Client: The target is a helix-turn-helix transcriptional regulator from Herbaspirillum, probably a bacterial DNA-binding protein, and the sequence may be only one domain of it. The binder is a nanobody.
Target sequence: MDSHKIAIGQRLRMIRLRMGISQNLFARALNTAPNHICQIERGRCVPGSRLLCLMREQFGIDITWLLSGHSASTSSSLLKREIAALVADYDRADANGKAFLIYTASFLAEGKEQKPGTIPTKKTGR
Starting nanobody, the first template: QVQLVESGGGLVQAGGSLRLSCTASGRTSDLAIMAWFRQAPGKERDRVSAIGLSNGWTWYHDSVKGRFTISRDNAKNTVYLQMNSLKPEDTAVYYCAAKGKFGTRDPGEYDYWGQGTQVTVSS

Predicted structure:
């Protein structure tokens, strides 16, 4: 018995049970069969990439944690949300806004070694 | 990043109905699930109902099945809880909660919470 498959199945079952949903509902939301969910939870197969994407989209499941037992971030929940917000802002910004965000982040990361006389002008696609 | 605002709580007689609303604002496209929780005096907070924002799957705690209905209006970023046939044991502070698509470290953890709205069901 593959211990990695068993661990993945146990984590998926834990997630599903903590969400309080049945295998039938879970399978329907993931556009798959209840038996498929059952087999994954018993460690007899692993979720494919398409199923993993649906797990994230429909349920917000941390796929890195599901597959490895480790979160993509070990930081606090507040910091994780702040980073996700920053990434979303970057993705929506135009080219000038993206460059400004990168420049500002680099400047601020180095700022405690220098006392800047001026603060960089903020440019965004807003 | 996401703010949740509940409304619709109040005092109602047993057998009556209330409709709770929860409106999400901010980066709502990053949300996967919205849910209702409740906490009665002296008890732990319990999950009441949940709805998937992408494909509309719904879940209900057994104690409210057949009496409560969760629904959504994605255009308004609003989730509703229609509570019918209310009982005194439904008395609680009801909280709206939301879970993001980028995962949490705890599988049962919700990322955003409202302030709560009081529901009181008198005999």
């Amino acid at each position: 018995m593959d211990s990695h498959k068993i661990a993945i199945g146990q984590r998926l079952r834990m997630i599903r049970l903590r969400m309080g949903i049945s295998q039938n509902l879970f399978a329907r939301a993931l556009n798959t069969a209840p038996n498929h969910i059952c087999q994954i939870e018993r460690g007899r197969c692993v979720p494919g990439s398409r199923l993993l994407c649906l797990m994230r989209e429909q349920f917000g499941i941390d796929i890195t944690w599901l597959l490895s037992g480790h979160s993509a971030s070990t930081s606090s929940s507040l910091l994780k949300r702040e980073i996700a917000a920053l990434v979303a802002d970057y993705d929506r910004a135009d080219a000038n806004g993206k460059a400004f965000l990168i420049y500002t982040a680099s400047f601020l990361a180095e700022g405690k070694e220098q006392k800047p006389g001026t603060i960089p002008t903020k440019k965004t696609g807003r | 990043q996401v703010q949740l605002v509940e409304s619709g709580g109040g005092l109602v007689q047993a057998g009556g109905s209330l409709r709770l609303s929860c409106t999400a604002s901010g980066r709502t496209s990053d949300l996967a699930i919205m849910a209702w929780f409740r906490q009665a005096p002296g008890k732990e907070r319990d999950r009441v109902s949940a709805i998937g924002l992408s494909n509309g799957w719904t879940w209900y705690h057994d104690s409210v099945k057949g009496r409560f209905t969760i629904s959504r209006d994605n255009a308004k970023n609003t989730v509703y809880l229609q509570m019918n046939s209310l009982k005194p044991e439904d008395t609680a502070v009801y909280y709206c909660a939301a879970k993001g698509k980028f995962g949490t470290r705890d599988p049962g953890e919700y990322d955003y919470w409202g302030q709560g709205t009081q529901v009181t069901v008198s005999s």
Where does the nanobody sit?

Consultant: Numbering is sequential along each chain. The site combines a greasy patch (target I15, M19, I21, L25, A29, F59) with charged residues (target R18, R56, E57, D62) and polar Q58. The nanobody's CDR2 covers much of the patch, while CDR3 reaches the charges. Both the structures and the binding effects here come from computation; none has been measured.

Client: Should K99→A plus G103→A, both in CDR3, go into the affinity-maturation round?

Consultant: No; the pair is predicted to undermine binding severely, so the template stays. K99 only grazes target F59 and G60, and G103 lightly meets G60 and D62. The mutant has no reliable modelled placement, and contacts this slight don't explain so large a loss.

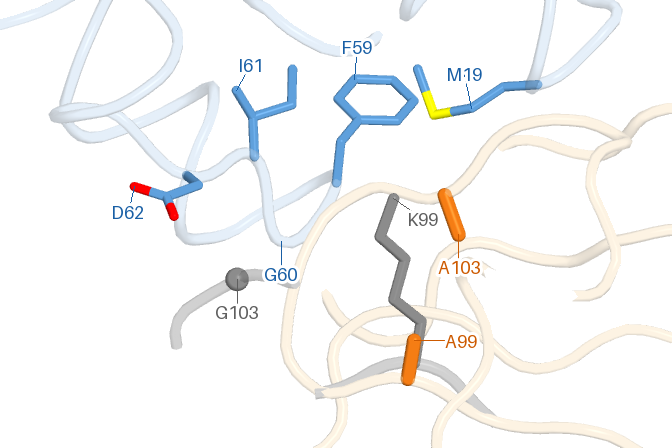
K99→A and G103→A laid onto the template's pose, near target M19, F59, G60, I61 and D62; old side chains are gray, new ones orange and target residues blue. Each close-up shows one of several predicted models, with close polar atoms joined by dashes; the discussion ignores those that don't recur across predictions.

Client: G100→Y with Y112→P, also in CDR3: good idea or bad idea for binding?

Consultant: Bad idea; predicted affinity drops heavily, and the template is kept. G100 lightly touches target G60, while Y112 packs against R81. The model can't settle the mutant's pose. Proline lacks tyrosine's broad ring, which may cost the R81 contact, but the two mutations can't be separated.

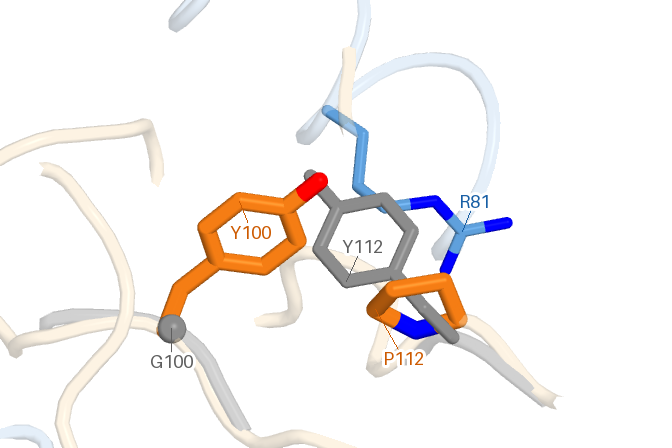
G100→Y and Y112→P laid onto the template's pose, with target R81.

Client: With W57→R in CDR2 and K101→F in CDR3, is binding to the target tightened or loosened?

Consultant: Loosened, and by a wide margin, in the prediction; the template is unchanged. W57 packs on target L25, A29 and F59, and its side chain hydrogen-bonds to the backbone of Q58. K101 packs on E57 and forms a salt bridge with it. The mutant's contacts can't be read with confidence. Arginine probably suits the greasy patch poorly, and phenylalanine has no charge to offer E57.

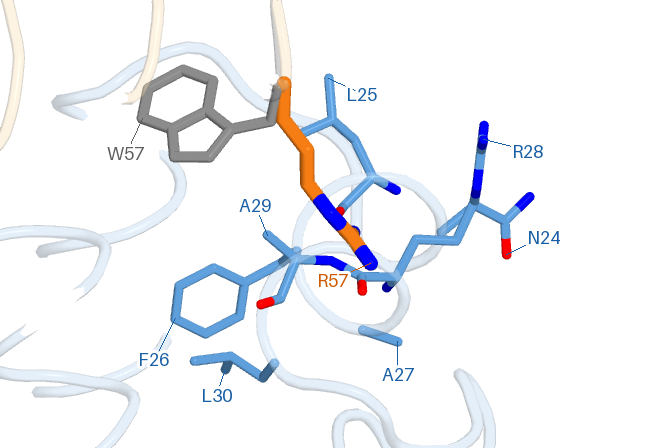
W57→R laid onto the template's pose, near target L25, A29 and neighboring residues.

Client: Should R27→Y in CDR1 and T104→Q in CDR3 go into the round?

Consultant: Optional; predicted binding is about the same, so the template stays. R27 packs on target A85 and pairs with D89, but also sits near the like-charged R92. Y27 makes no steady contact. T104 brushes D62, whereas Q104 brushes S77. Repulsion from R92 may offset much of what R27 gains from D89.

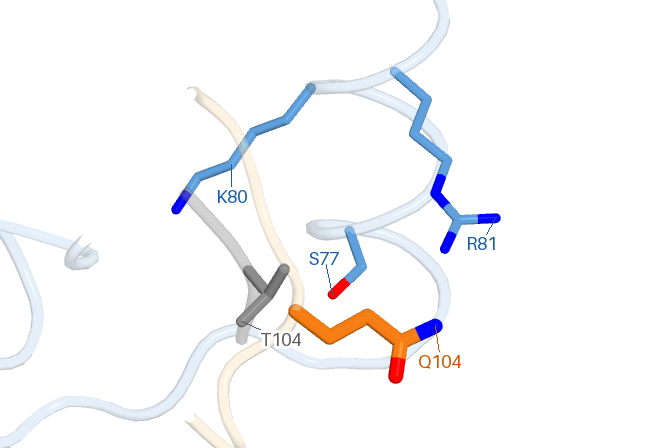
T104→Q near target S77, K80 and R81.

Client: S54→L and W57→S, both in CDR2: good or bad for binding?

Consultant: Bad; a large drop is predicted, and the template holds. S54 hydrogen-bonds to target Q58, beside W57's packing on L25, A29 and F59. No trustworthy pose emerges for the mutant. The likely problem is that leucine can't replace the hydrogen bond and serine is too small to replace the tryptophan.

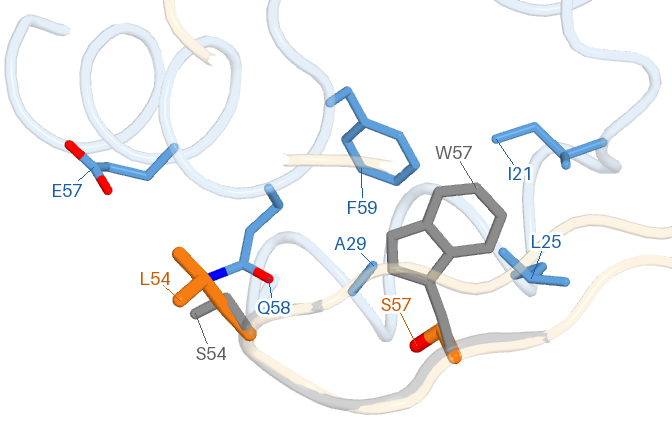
S54→L and W57→S laid onto the template's pose, near target L25, A29, Q58 and F59.

Client: Do A32→D in CDR1 and R105→S in CDR3 tighten or loosen binding?

Consultant: They loosen it greatly, by prediction, so neither is carried forward. A32 packs on target F59 and R105 on S71. The mutant's placement is too uncertain to show what replaces them. A negative charge against aromatic F59 is a plausible cause, though the pair leaves R105→S's share unknown.

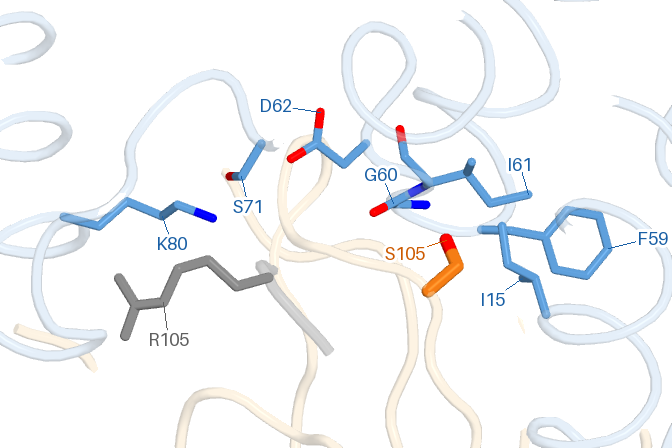
R105→S laid onto the template's pose, near target D62, S71 and K80.

Client: Should S54→I in CDR2 and G103→K in CDR3 go into the round?

Consultant: No; they are expected to undermine binding badly, and the template remains. S54 hydrogen-bonds to target Q58, which isoleucine's side chain cannot do. G103 only skims G60 and D62. With no dependable pose for the mutant, the lost hydrogen bond is a possible reason, not a proven one.

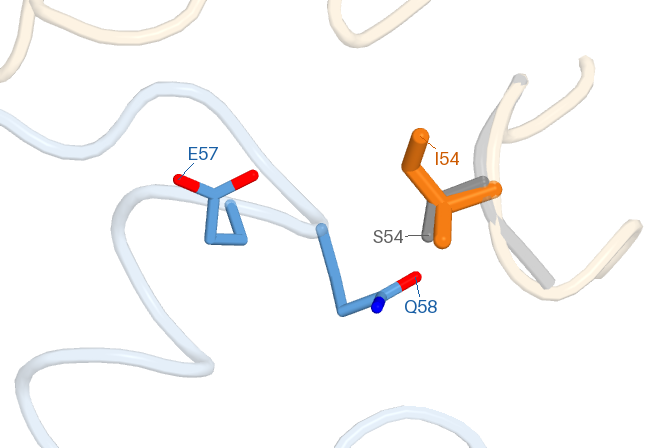
S54→I laid onto the template's pose, with target E57 and Q58.

Client: K101→N and R105→Q in CDR3: good idea or bad?

Consultant: Bad; predicted affinity falls sharply, and the template stands. K101 packs on target E57 and pairs with its charge; R105 packs on S71. The model offers no firm view of the new contacts. Asparagine is neutral, so it can't maintain the salt bridge, which probably contributes to the loss.

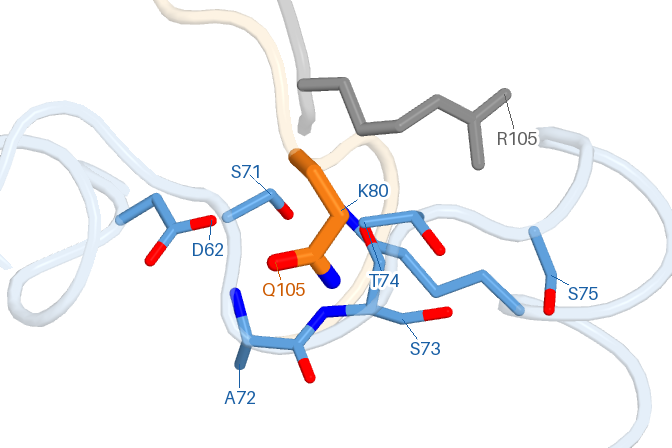
R105→Q laid onto the template's pose, near target D62, S71 and S73.

Client: With G103→K and Y112→H in CDR3, is binding tightened or loosened?

Consultant: Loosened strongly, according to the prediction; the template doesn't change. G103 lightly meets target G60 and D62, and Y112 packs on R81. The mutant can't be placed confidently. A lysine near D62 should be favorable on charge alone, so the known contacts don't explain the result.

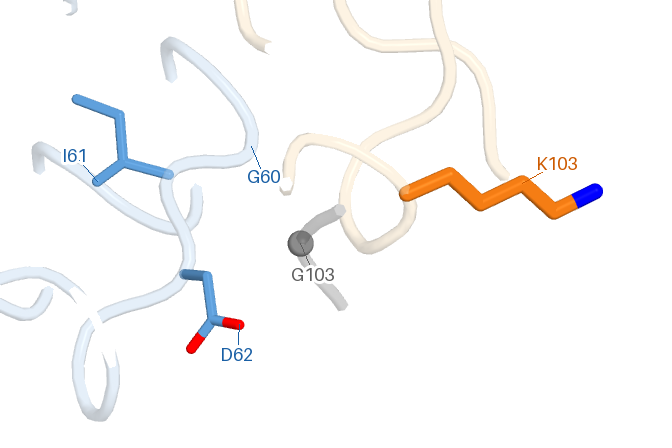
G103→K near target G60, I61 and D62.

Client: Should G103→V and D111→N in CDR3 go forward?

Consultant: No; they are predicted to weaken binding clearly, and the template is retained. V103 now packs on target D62, where G103 made only slight contact. D111's backbone hydrogen bond to R81 disappears, leaving N111 without a steady contact. The whole pose shifts, so the loss can't be pinned on either mutation.

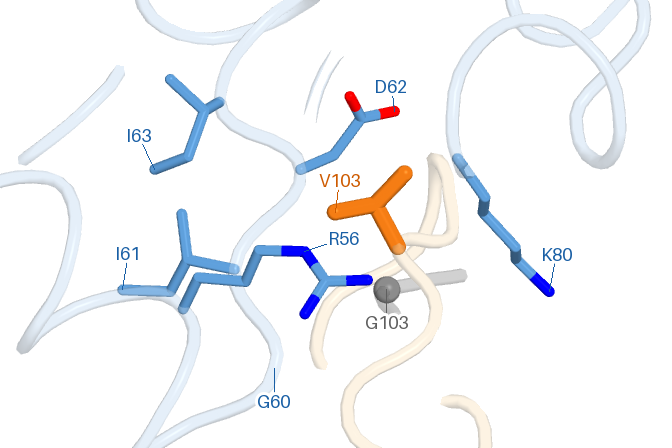
G103→V with the template's binder laid onto the mutant's pose, near target G60, D62 and K80.

Client: I33→V in CDR1 and K99→R in CDR3: good or bad for binding?

Consultant: Good; predicted affinity rises clearly, and both mutations enter the new template. V33 still packs on target F59, as I33 did. K99 merely grazed F59 and G60, but R99's side chain hydrogen-bonds to the backbone of both. Those new bonds are a likely source of the gain, though the mutations aren't tested apart.

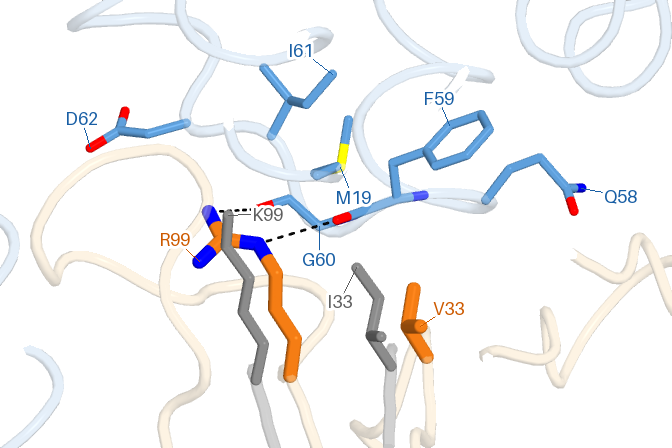
I33→V and K99→R near target M19, Q58, F59 and G60.

Client: On that template, do N55→I and W57→L in CDR2 tighten or loosen binding?

Consultant: They loosen it, with a large predicted loss, so the V33/R99 template stays. N55's side chain hydrogen-bonds to target Q58 and to the backbone of A29, and its own backbone also bonds to Q58. W57 packs on A29 and F59 and bonds to Q58's backbone. The mutant's pose is unresolved. Both replacements are greasy, but neither side chain can hydrogen-bond.

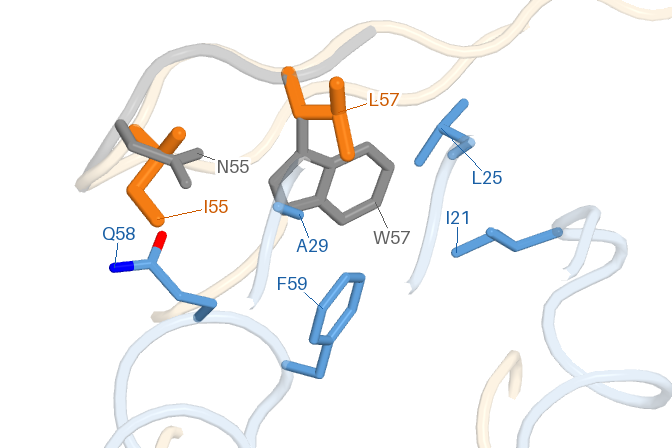
N55→I and W57→L laid onto the template's pose, near target A29, Q58 and F59.

Client: Should S54→T and W57→I in CDR2 go into the round?

Consultant: No; a severe loss of binding is predicted, and the template is untouched. S54 bonds to target Q58, and W57 covers A29 and F59. The model doesn't fix where the mutant sits. Threonine keeps a hydroxyl, while isoleucine lacks tryptophan's large ring, so W57→I is the likelier culprit, without proof.

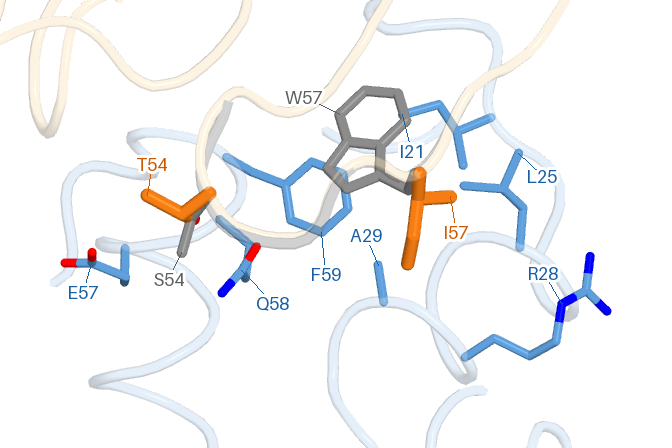
S54→T and W57→I laid onto the template's pose, near target A29, Q58 and F59.

Client: T58→H in CDR2 and R105→P in CDR3: good or bad?

Consultant: Good; a clear gain in affinity is predicted, and both join V33 and R99 in the template. H58 brushes target L25 much as T58 did. R105 has no steady contact in this template, while P105 lightly meets D62, S71 and S73. These contacts are too weak to explain the gain fully or divide the credit.

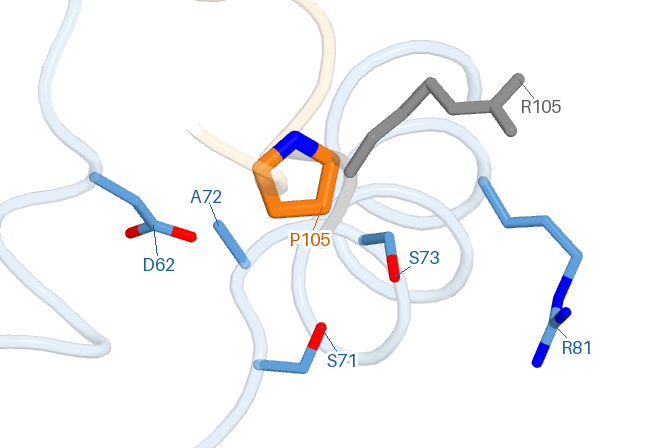
R105→P near target D62, S71, A72, S73 and R81.

Client: With V33→G in CDR1 and K101→F in CDR3, is binding tightened or loosened?

Consultant: Loosened heavily, by prediction; the template from the last mutant remains. V33 packs on target F59. K101 packs on E57, forms a salt bridge with it, and uses its backbone to bond to R56. The mutant lacks a credible pose. Glycine has no side chain to cover F59, and phenylalanine can't pair with E57's charge; either could matter.

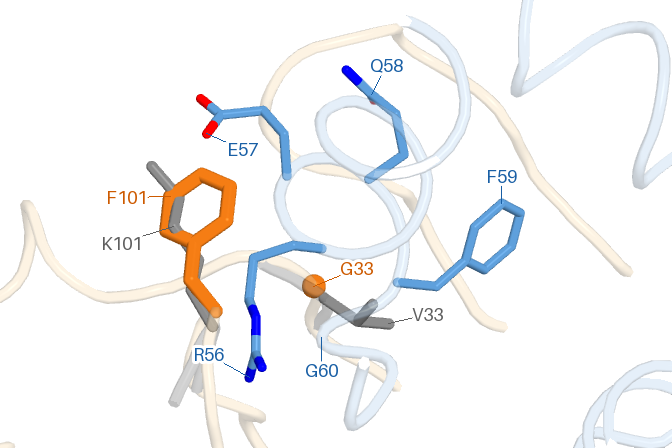
V33→G and K101→F laid onto the template's pose, near target R56, E57 and F59.

Client: Should N55→R in CDR2 and R99→Y in CDR3 go forward?

Consultant: No; they are predicted to damage binding badly, so N55 and R99 stay. R55 still packs on target Q58 but loses N55's hydrogen bonds to Q58 and A29. Y99 only skims M19 and F59, without R99's bonds to F59 and G60. The pose also shifts, and contacts from A32 to F59, F102 to R56 and E109 to R18 vanish. Lost hydrogen bonding is a reasonable partial explanation.

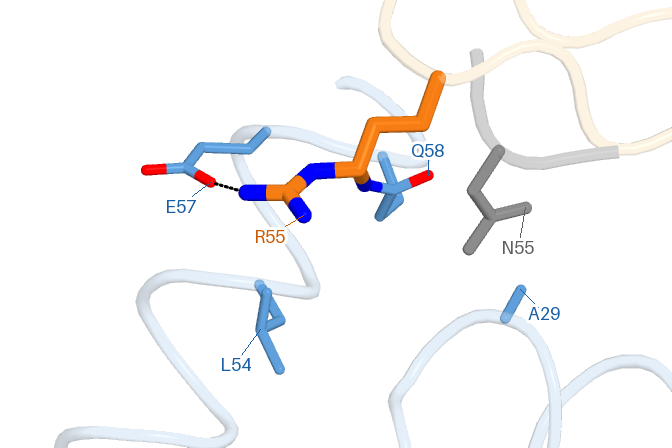
N55→R near target A29, L54, E57 and Q58.

Client: S54→D in CDR2 and D106→K in CDR3: good or bad for binding?

Consultant: Bad; a large predicted drop leaves the template as it is. S54 hydrogen-bonds to target Q58, and D106 forms a salt bridge with R18. The mutant has no well-supported pose. Lysine would put a positive charge near positive R18, so repulsion is a likely contributor.

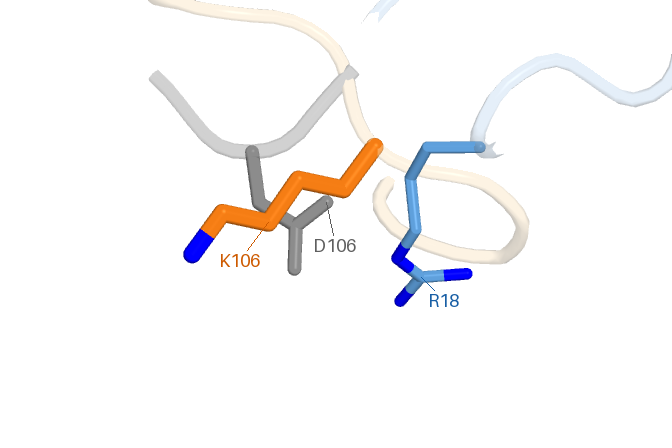
D106→K laid onto the template's pose, with target R18.

Client: Do S54→H and W59→I in CDR2 tighten or loosen binding?

Consultant: They loosen it clearly in the prediction, and the template is kept. H54 only brushes target Q58, losing S54's hydrogen bond. W59 bonds to G20's backbone and packs on I21 and L25; I59 retains only L25. W57 gains contact with I21, but E109 loses its salt bridge with R18. The lost hydrogen bonds may outweigh that gain.

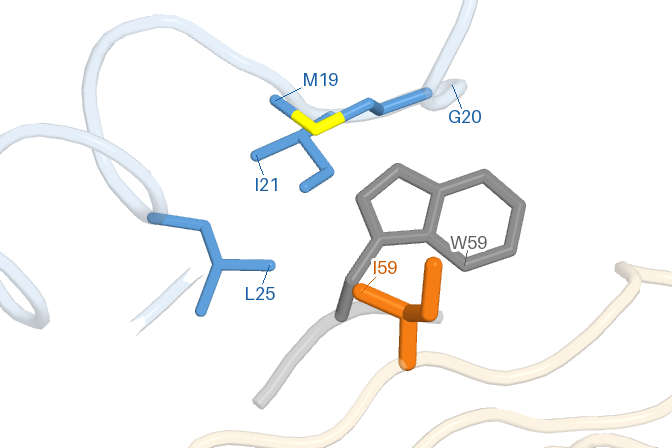
W59→I near target M19, G20, I21 and L25.

Client: Which design comes out best overall?

Consultant: The template carrying I33→V, K99→R, T58→H and R105→P. Its predicted improvement over the starting nanobody is large, although confidence in the modelled interface is only moderate.
Best design: QVQLVESGGGLVQAGGSLRLSCTASGRTSDLAVMAWFRQAPGKERDRVSAIGLSNGWHWYHDSVKGRFTISRDNAKNTVYLQMNSLKPEDTAVYYCAARGKFGTPDPGEYDYWGQGTQVTVSS

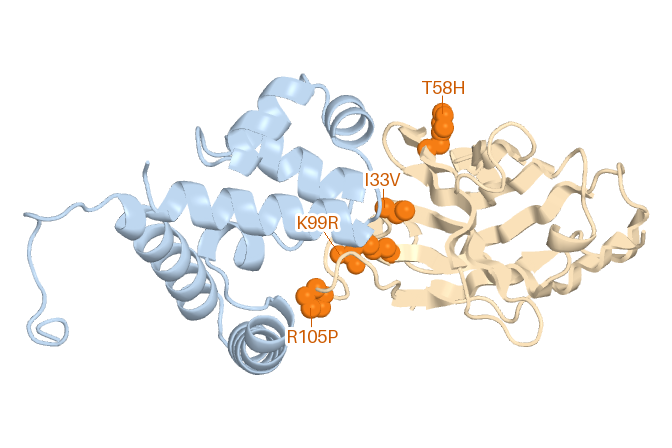
The whole complex, with the target pale blue, the binder pale orange and the side chains that differ from the start shown as orange spheres.

Client: What does this target want from a binder?

Consultant: The predictions favor a broad aromatic at 57 over target A29 and F59; R, S, L and I all appear in heavily losing pairs. They also favor W59 near G20, I21 and L25, and N55 for its hydrogen bonds to A29 and Q58. At 33, a greasy side chain suits F59, while glycine looks risky, as does a negative charge at 32.

Charges should complement the target: K101 faces E57, and D106 faces R18. R99 is favored for its bonds to F59 and G60. Keeping S54 and G103 is prudent, since every replacement tried there sits in a losing pair, though none is tested alone. P105 is favored with H58, for reasons the contacts leave unclear. Position 27 seems more tolerant. Above all, avoid trading the central tryptophan for something smaller or charged, or losing the charge pairing at 101 and 106.